Researcher: The target is an HTH domain-containing protein from Chitinophagaceae: MTTDIFDRIKRIDRLIQTKGTGTAGELAEKLCISRAQTYEYLNLMKDFGAPIKYCKYRQSYYYEEEGSFITSFINKRVLAERI

The starting binder is a nanobody, numbered sequentially: QVQLVESGGGLVQAGGSLRLSCAASGRSFSDYTMGWFRQAQGKEREFVATITGFLGITYYTNSVKGRFTISRDDATNTVYLQMNSLKPEDTAIYYCAAFGPETSRAERRPENVDYWGQGTQVTVSS

Folding the sequences together gives this model.
Amino acid sequence: MTTDIFDRIKRIDRLIQTKGTGTAGELAEKLCISRAQTYEYLNLMKDFGAPIKYCKYRQSYYYEEEGSFITSFINKRVLAERI
Amino acid sequence: QVQLVESGGGLVQAGGSLRLSCAASGRSFSDYTMGWFRQAQGKEREFVATITGFLGITYYTNSVKGRFTISRDDATNTVYLQMNSLKPEDTAIYYCAAFGPETSRAERRPENVDYWGQGTQVTVSS
């Protein structure tokens, strides 16, 4: 089964919202990817502004501010109207 | 352990181009975020560009955007810096760098580099 970047980001976002990621290693296992790849996804989400922190007590990543990582597609008509 | 060896530096006139190469030896090259830093005489080593190992996400310092392109070839364990439209202020020793996968964009600073190359001199004459 092919998994794209956005599907994986959506899954990570849900796990962070519910504080169900586990450690970076446990998250990697849930996603069936390497630890290195998992960090790359987390860092990409941070680059887009997600306030991701890690809580040692809960052993989970969480959002420092309530919210959701929004992955959105902007169609050509919407983009053209804004330019 | 990772060893990094730069090549491709030299003397070039302003407006010219150079391509730097950094050959990496060791295991797990694809796990590392690779990058280039530079140090002009009398200045601190500064960030130029990075490229991530899996997604290939690139970041550039503002002064080189549009002129420099970082790329990597995981089959040959090599990272490149294509430098176009060179200016005298680009004169520096250029260093190849490797960051562990957990290092975020904000942490890509000289003090957090896991492995450095020896450096290659780039001199741009006016």

Modeller: Every structure and outcome here is a computed prediction, not a laboratory measurement.

Researcher: How would you categorise the binder mutations Y59T and R105T together: affinity-enhancing, reducing or neutral?

Modeller: Predicted to be neutral, so the starting design remains the parent sequence. Tyr59 in CDR2 hydrogen-bonds to and rests against the target's Asp47, whereas Thr59 makes no lasting contact. In CDR3, Thr105 replaces arginine's packing against Asp47 with a hydrogen bond. One bond may compensate for the other.

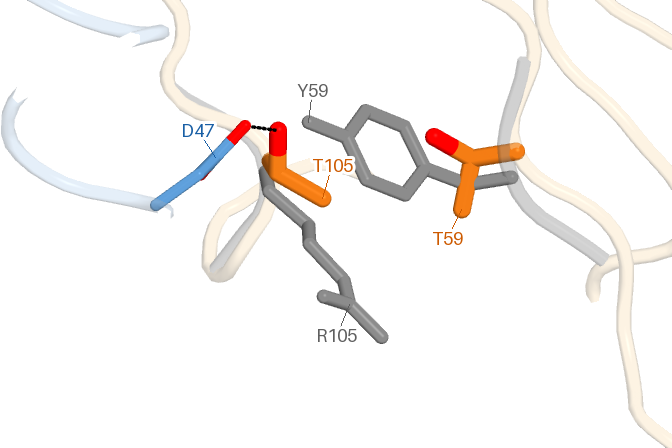
Y59T and R105T beside target Asp47, with old side chains gray, new ones orange and target residues blue. Only one of the repeated predictions is pictured each time, with dashes for its possible hydrogen bonds; the description keeps to bonds found in a majority of the models.

Researcher: Does the candidate with Y59M, E102L and S104T bind more tightly than the parent sequence?

Modeller: No, it is predicted to bind less tightly and is dropped. In the parent, Tyr59 bonds to target Asp47, while CDR3's Glu102 lies against target Tyr39 and Ser104 grazes target Asn43. The candidate cannot be placed reliably, so its contacts offer no explanation.

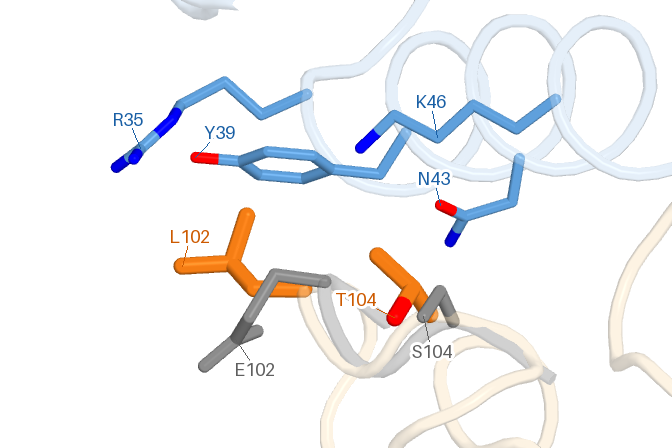
E102L and S104T laid onto the parent's pose, near target Arg35, Tyr39, Asn43 and Lys46.

Researcher: How do L55F and G56R change affinity?

Modeller: They are predicted to raise it, and both enter the parent sequence. In CDR2, Phe55 keeps leucine's contacts with target Ile5, Glu40 and Tyr41, including the backbone hydrogen bond to Glu40, and also reaches Leu44. Binder Arg56 only brushes target Ile83, where glycine brushed Glu40. Elsewhere in the binder, Gly53 gains a backbone bond to Glu40, while Thr52 and Arg105 lose packing against target Glu40 and Asp47, respectively. The larger ring plausibly covers this mostly hydrophobic patch better, though the two mutations are not separated.

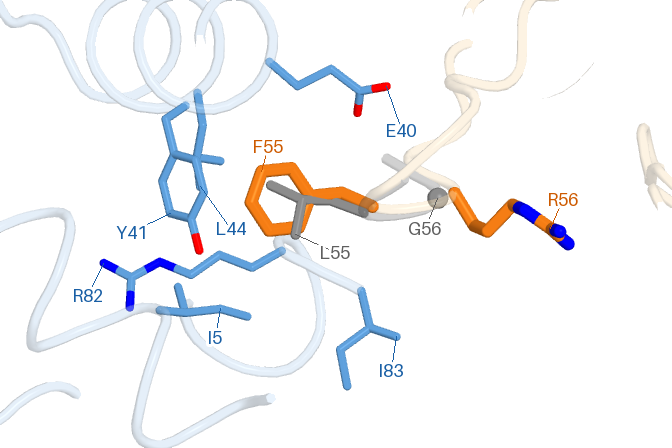
L55F and G56R with target Ile5, Glu40, Tyr41, Leu44, Arg82 and Ile83.

Researcher: Classify the effect of E102H on affinity: enhancing, neutral or detrimental?

Modeller: Detrimental in the prediction, so the binder keeps Glu102. Both side chains lie against target Tyr39, leaving the loss unexplained by contacts. Glutamate's negative charge or flexibility may matter.

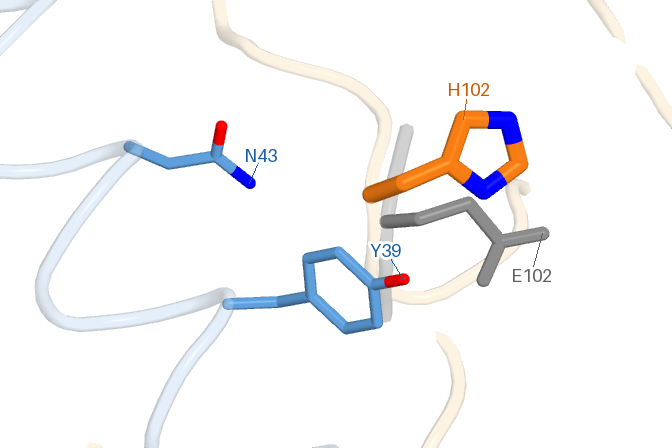
E102H beside target Tyr39 and Asn43.

Researcher: Which category fits F54I, P101K and T103A together?

Modeller: Strongly affinity-reducing, as modelled, and none is kept. The parent's Phe54, in CDR2, meets target Gln37 and Glu40, with a backbone bond to the latter. In CDR3, Pro101 sits against target Ala36 and Tyr39 and makes a backbone bond to Asn43, which binder Thr103 skims. No dependable arrangement emerges for the candidate. Losing an aromatic ring and a rigid proline could disturb both loops.

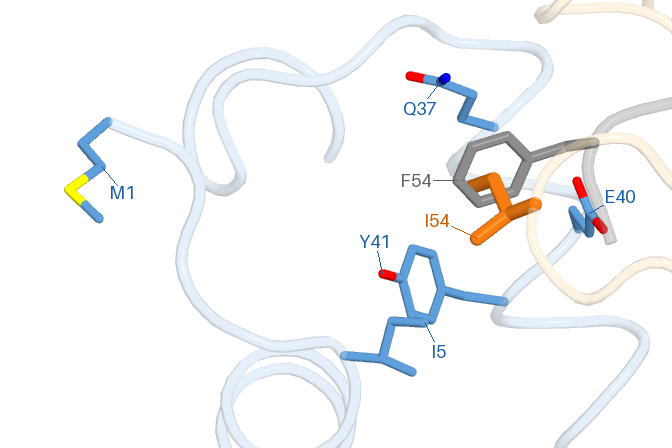
F54I with target Met1, Ile5, Gln37, Glu40 and Tyr41.

Researcher: Do F54L, P101D and T103Y, at those same positions, give tighter binding?

Modeller: No, predicted binding is weaker, and the parent sequence stays. Binder Leu54 keeps phenylalanine's contacts and adds target Tyr41. Binder Asp101 and Glu102 form salt bridges with target Arg35, and Tyr103 makes a backbone bond to target Asn43. However, position 101 loses its Tyr39 packing and Asn43 bond, and CDR1's Asp31 leaves target Ala36. Salt bridges carry a cost in displaced water and may not repay those losses.

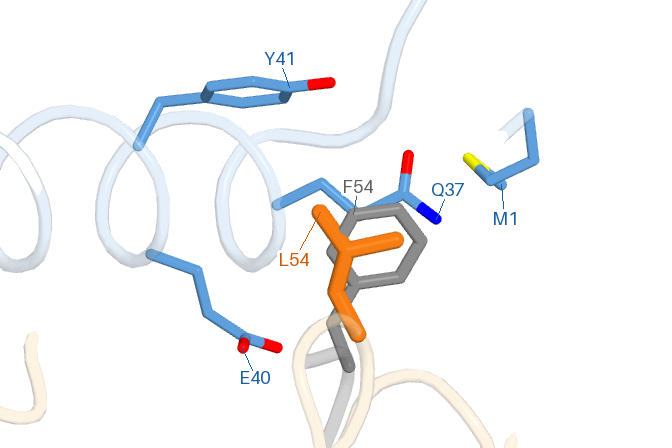
F54L with target Met1, Gln37, Glu40 and Tyr41.

Researcher: What do F55Y and E102D do to affinity?

Modeller: They are expected to lower it sharply and are discarded. The parent's Phe55 covers target Ile5, Glu40, Tyr41 and Leu44, and its Glu102 meets target Tyr39. The candidate's placement is uncertain. Tyrosine may push a hydroxyl into hydrophobic surroundings, while aspartate keeps the charge but shortens the reach.

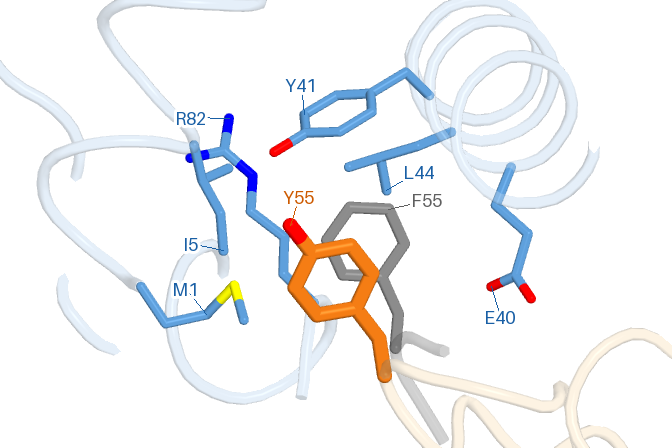
F55Y laid onto the parent's pose, near target residues including Ile5, Glu40, Tyr41 and Leu44.

Researcher: Is T52A with F55V enhancing, neutral or detrimental?

Modeller: Severely detrimental to computed affinity, so neither is retained. Alanine lacks the hydroxyl with which CDR2's Thr52 can bond to target Glu40, and valine is probably too small to span Phe55's patch. Without a trustworthy model of this complex, either could be responsible.

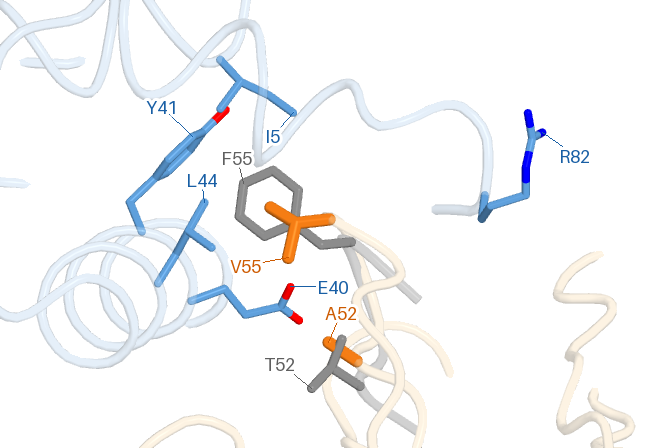
T52A and F55V with target Ile5, Glu40, Tyr41, Leu44 and Arg82.

Researcher: How would you categorise S104H?

Modeller: Affinity-enhancing by prediction, and it joins the parent sequence. Binder Ser104 hardly reaches target Asn43. Histidine packs against target Asn43 and Lys46 and hydrogen-bonds to Asp47. This mutation stands alone, so the gain is its own, probably because the ring bridges a gap while offering polar atoms to a polar stretch of helix.

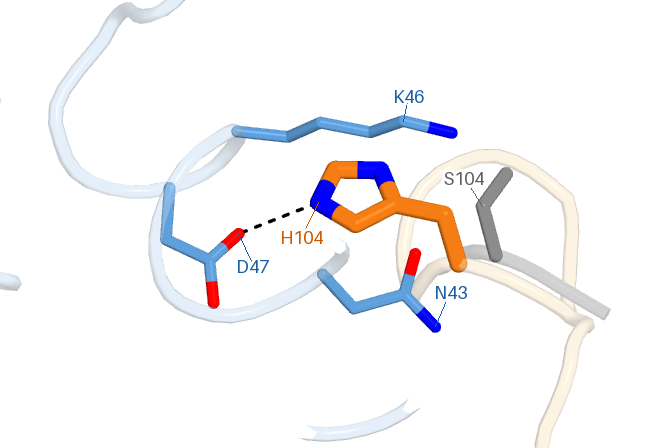
S104H beside target Asn43, Lys46 and Asp47.

Researcher: Does the candidate with P101A and T103M bind more tightly than this parent?

Modeller: No, about as tightly in the prediction, so it is not adopted. Binder Ala101 gives up proline's contact with target Tyr39 but preserves the Ala36 packing and the backbone bond to Asn43. Binder Met103, like threonine, only grazes Asn43. The proline ring itself appears dispensable.

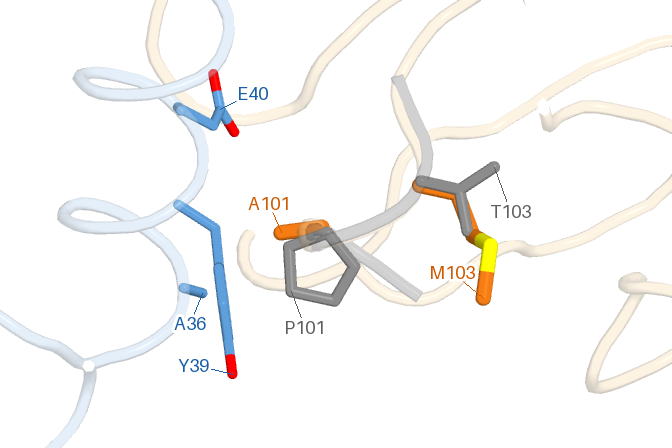
P101A and T103M with target Ala36, Tyr39 and Glu40.

Researcher: How does affinity change when Y59W accompanies P101A and T103M?

Modeller: It is expected to stay about level, and the parent sequence stands. Binder positions 101 and 103 behave as before. Tyr59 has no persistent target contact in this parent's model, and tryptophan makes none either, so the extra bulk seems to go unused.

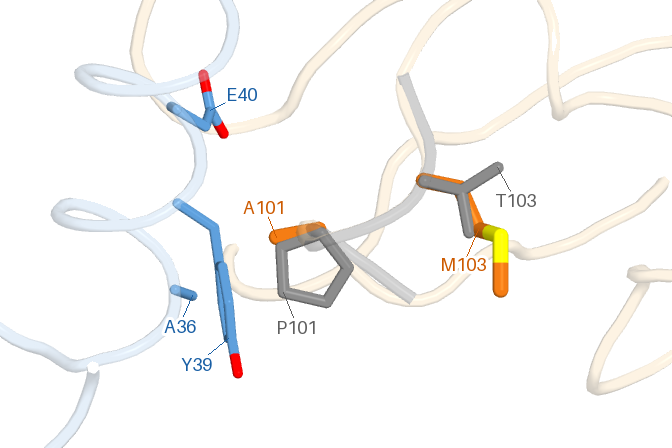
P101A and T103M near target Ala36, Tyr39 and Glu40.

Researcher: How would you classify F54Y, R108Y and D114A together?

Modeller: Enhancing, as computed, and all three are carried forward. Binder Tyr54 packs against target Gln37, Glu40 and Tyr41 and makes a backbone bond to Glu40, just as phenylalanine does in this parent. CDR3 positions 108 and 114 have no stable target contact before or after. Binder Thr103 gains a backbone bond to target Asn43, perhaps through a shift in the loop, but the contacts do not reveal which mutation helps.

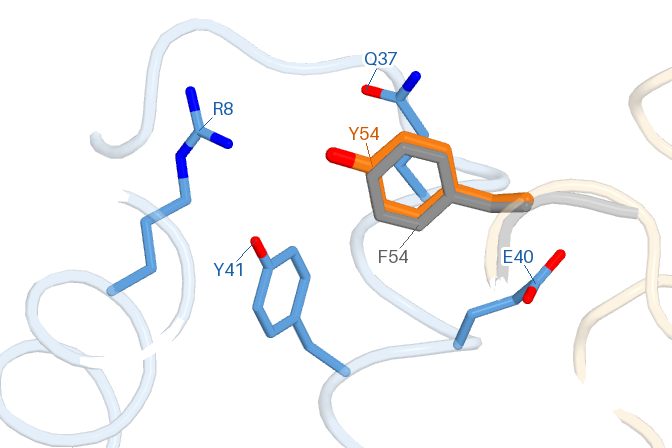
F54Y with target Arg8, Gln37, Glu40 and Tyr41.

Researcher: Is Y59W with P101A affinity-enhancing, reducing or neutral?

Modeller: Neutral in the model, leaving the parent sequence unchanged. Binder Tyr59 hydrogen-bonds to target Asp47 in this parent, while tryptophan merely brushes it. Binder Ala101 again loses target Tyr39 and holds Ala36 and Asn43. Neither lost contact seems essential.

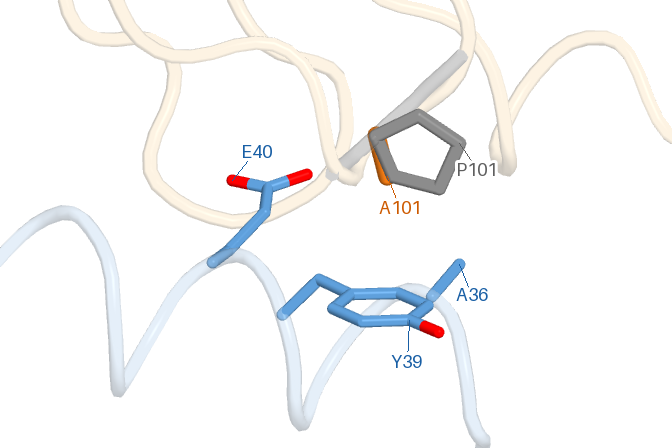
P101A beside target Ala36, Tyr39 and Glu40.

Researcher: Do E102I and H104L make binding tighter?

Modeller: No, it is predicted to be far weaker, and both are dropped. No reliable binding geometry emerges. Leucine cannot reproduce binder His104's side-chain hydrogen bond to target Asp47, and isoleucine removes the charge beside target Tyr39. Purely hydrophobic residues may suit this polar surface poorly.

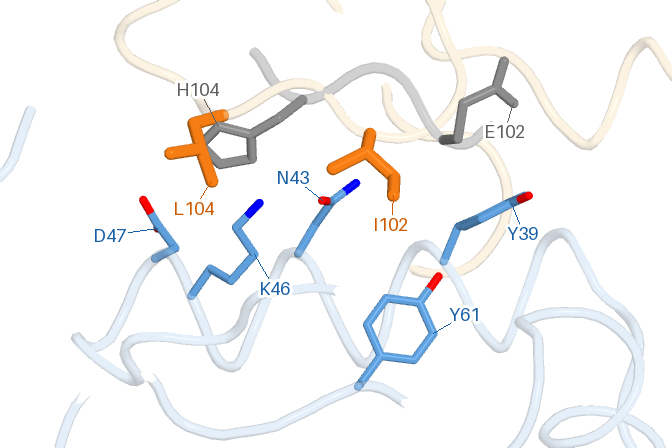
E102I and H104L with target Tyr39, Asn43, Lys46, Asp47 and Tyr61.

Researcher: How does T103M alone change affinity?

Modeller: It probably leaves it unchanged, according to the prediction, so the binder keeps Thr103. Either residue makes a backbone bond to target Asn43, which may explain why the side chain matters little. Binder His104 adds a hydrogen bond to Asn43's backbone without evident benefit.

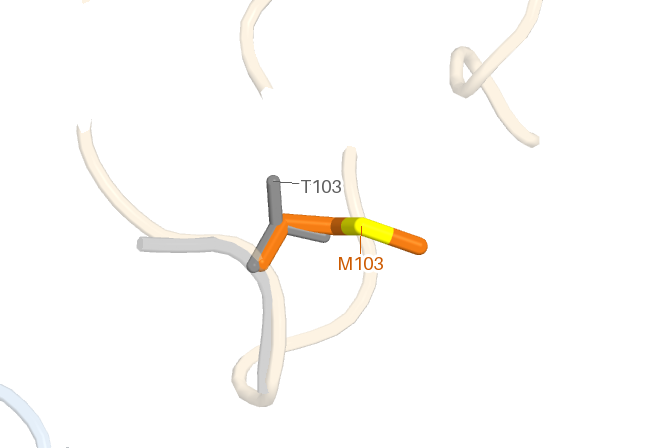
T103M, with no target residue close enough to be drawn.

Researcher: Would you class F55Y with E102Q as enhancing, neutral or detrimental?

Modeller: Highly detrimental to predicted affinity, so the parent sequence stays. The candidate has no convincing placement. Tyrosine again adds a hydroxyl where binder Phe55 meets target Ile5 and Leu44, while glutamine neutralises binder Glu102 beside target Tyr39. Both Tyr55 candidates also alter position 102, so the hydroxyl cannot take sole blame.

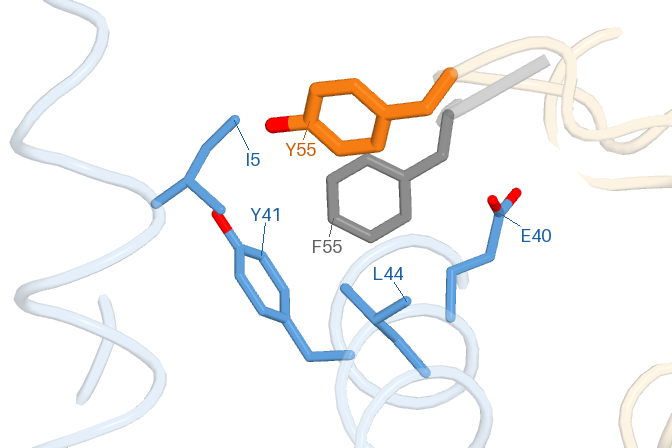
F55Y laid onto the parent's pose, with target Ile5, Glu40, Tyr41 and Leu44.

Researcher: Which category does Y54N with F55W fall into?

Modeller: Greatly affinity-reducing, as computed, and neither is kept. Binder Asn54 gains a hydrogen bond to target Glu40 but loses tyrosine's packing against Tyr41, while Trp55 keeps phenylalanine's partners. Binder Gly53 loses its backbone bond to Glu40, although His104 gains packing against target Asp47. Removing one ring and enlarging its neighbour may distort CDR2's fit.

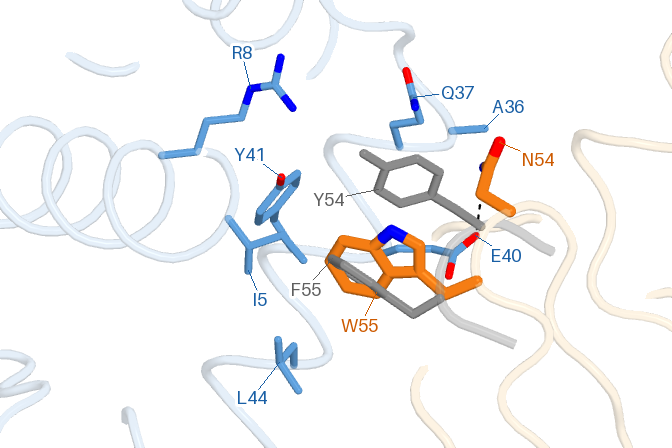
Y54N and F55W with target residues including Ile5, Gln37, Glu40, Tyr41 and Leu44.

Researcher: Does the F55M candidate bind more tightly than the parent sequence?

Modeller: No, less tightly in the model, so the binder keeps Phe55. Methionine retains target Glu40, Tyr41 and Leu44 but misses Ile5, and binder Thr52 loses its hydrogen bond to Glu40. A flexible chain seems to fill this patch less well than a flat, rigid ring.

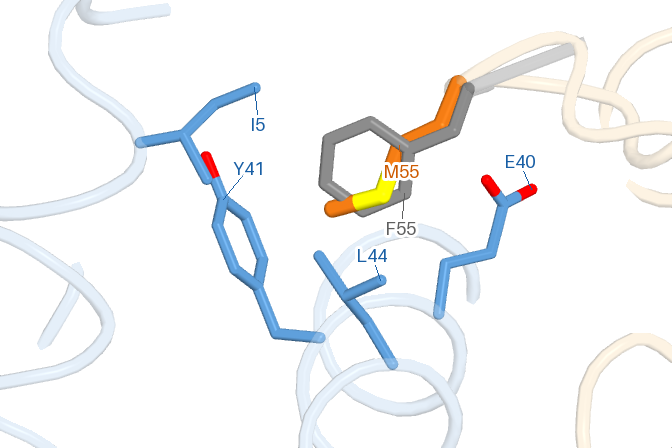
F55M beside target Ile5, Glu40, Tyr41 and Leu44.

Researcher: Which design is best overall?

Modeller: The one carrying F54Y, L55F, G56R, S104H, R108Y and D114A: QVQLVESGGGLVQAGGSLRLSCAASGRSFSDYTMGWFRQAQGKEREFVATITGYFRITYYTNSVKGRFTISRDDATNTVYLQMNSLKPEDTAIYYCAAFGPETHRAEYRPENVAYWGQGTQVTVSS

It is predicted to bind far better than the starting nanobody, with moderate confidence in the modelled interface.

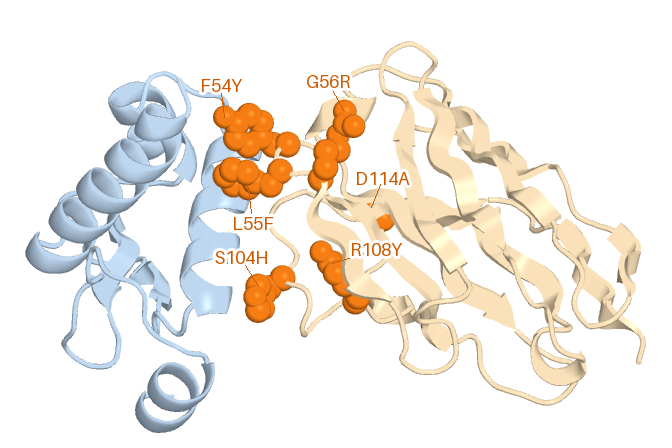
The final complex, with the target pale blue, the binder pale orange and side chains that differ from the start as orange spheres.

Researcher: What does this target want from a binder?

Modeller: The predictions favor two gripping regions. In CDR2, Thr52 and backbone bonds from positions 53 to 55 hold target Glu40. An aromatic residue at 54 lies against target Gln37 and Tyr41, and phenylalanine at 55 spans target Ile5 to Leu44.

In CDR3, they favor glutamate at 102 against target Tyr39, and histidine at 104, which combines packing against target Asn43 and Lys46 with a hydrogen bond to Asp47. Binder Tyr59 and Arg105 also engage Asp47 in the final design, by a hydrogen bond and a salt bridge, though replacing both in the starting design is neutral. There is room for alanine at binder position 101 and methionine at 103, where the bonds to Asn43 run through the backbone.

The predictions argue directly against methionine at 55 and histidine at 102. They also discourage valine, tyrosine or tryptophan at 55, non-aromatic residues at 54, charges at 101, the other replacements tried at 102 and leucine at 104, although that evidence comes only from combined mutations.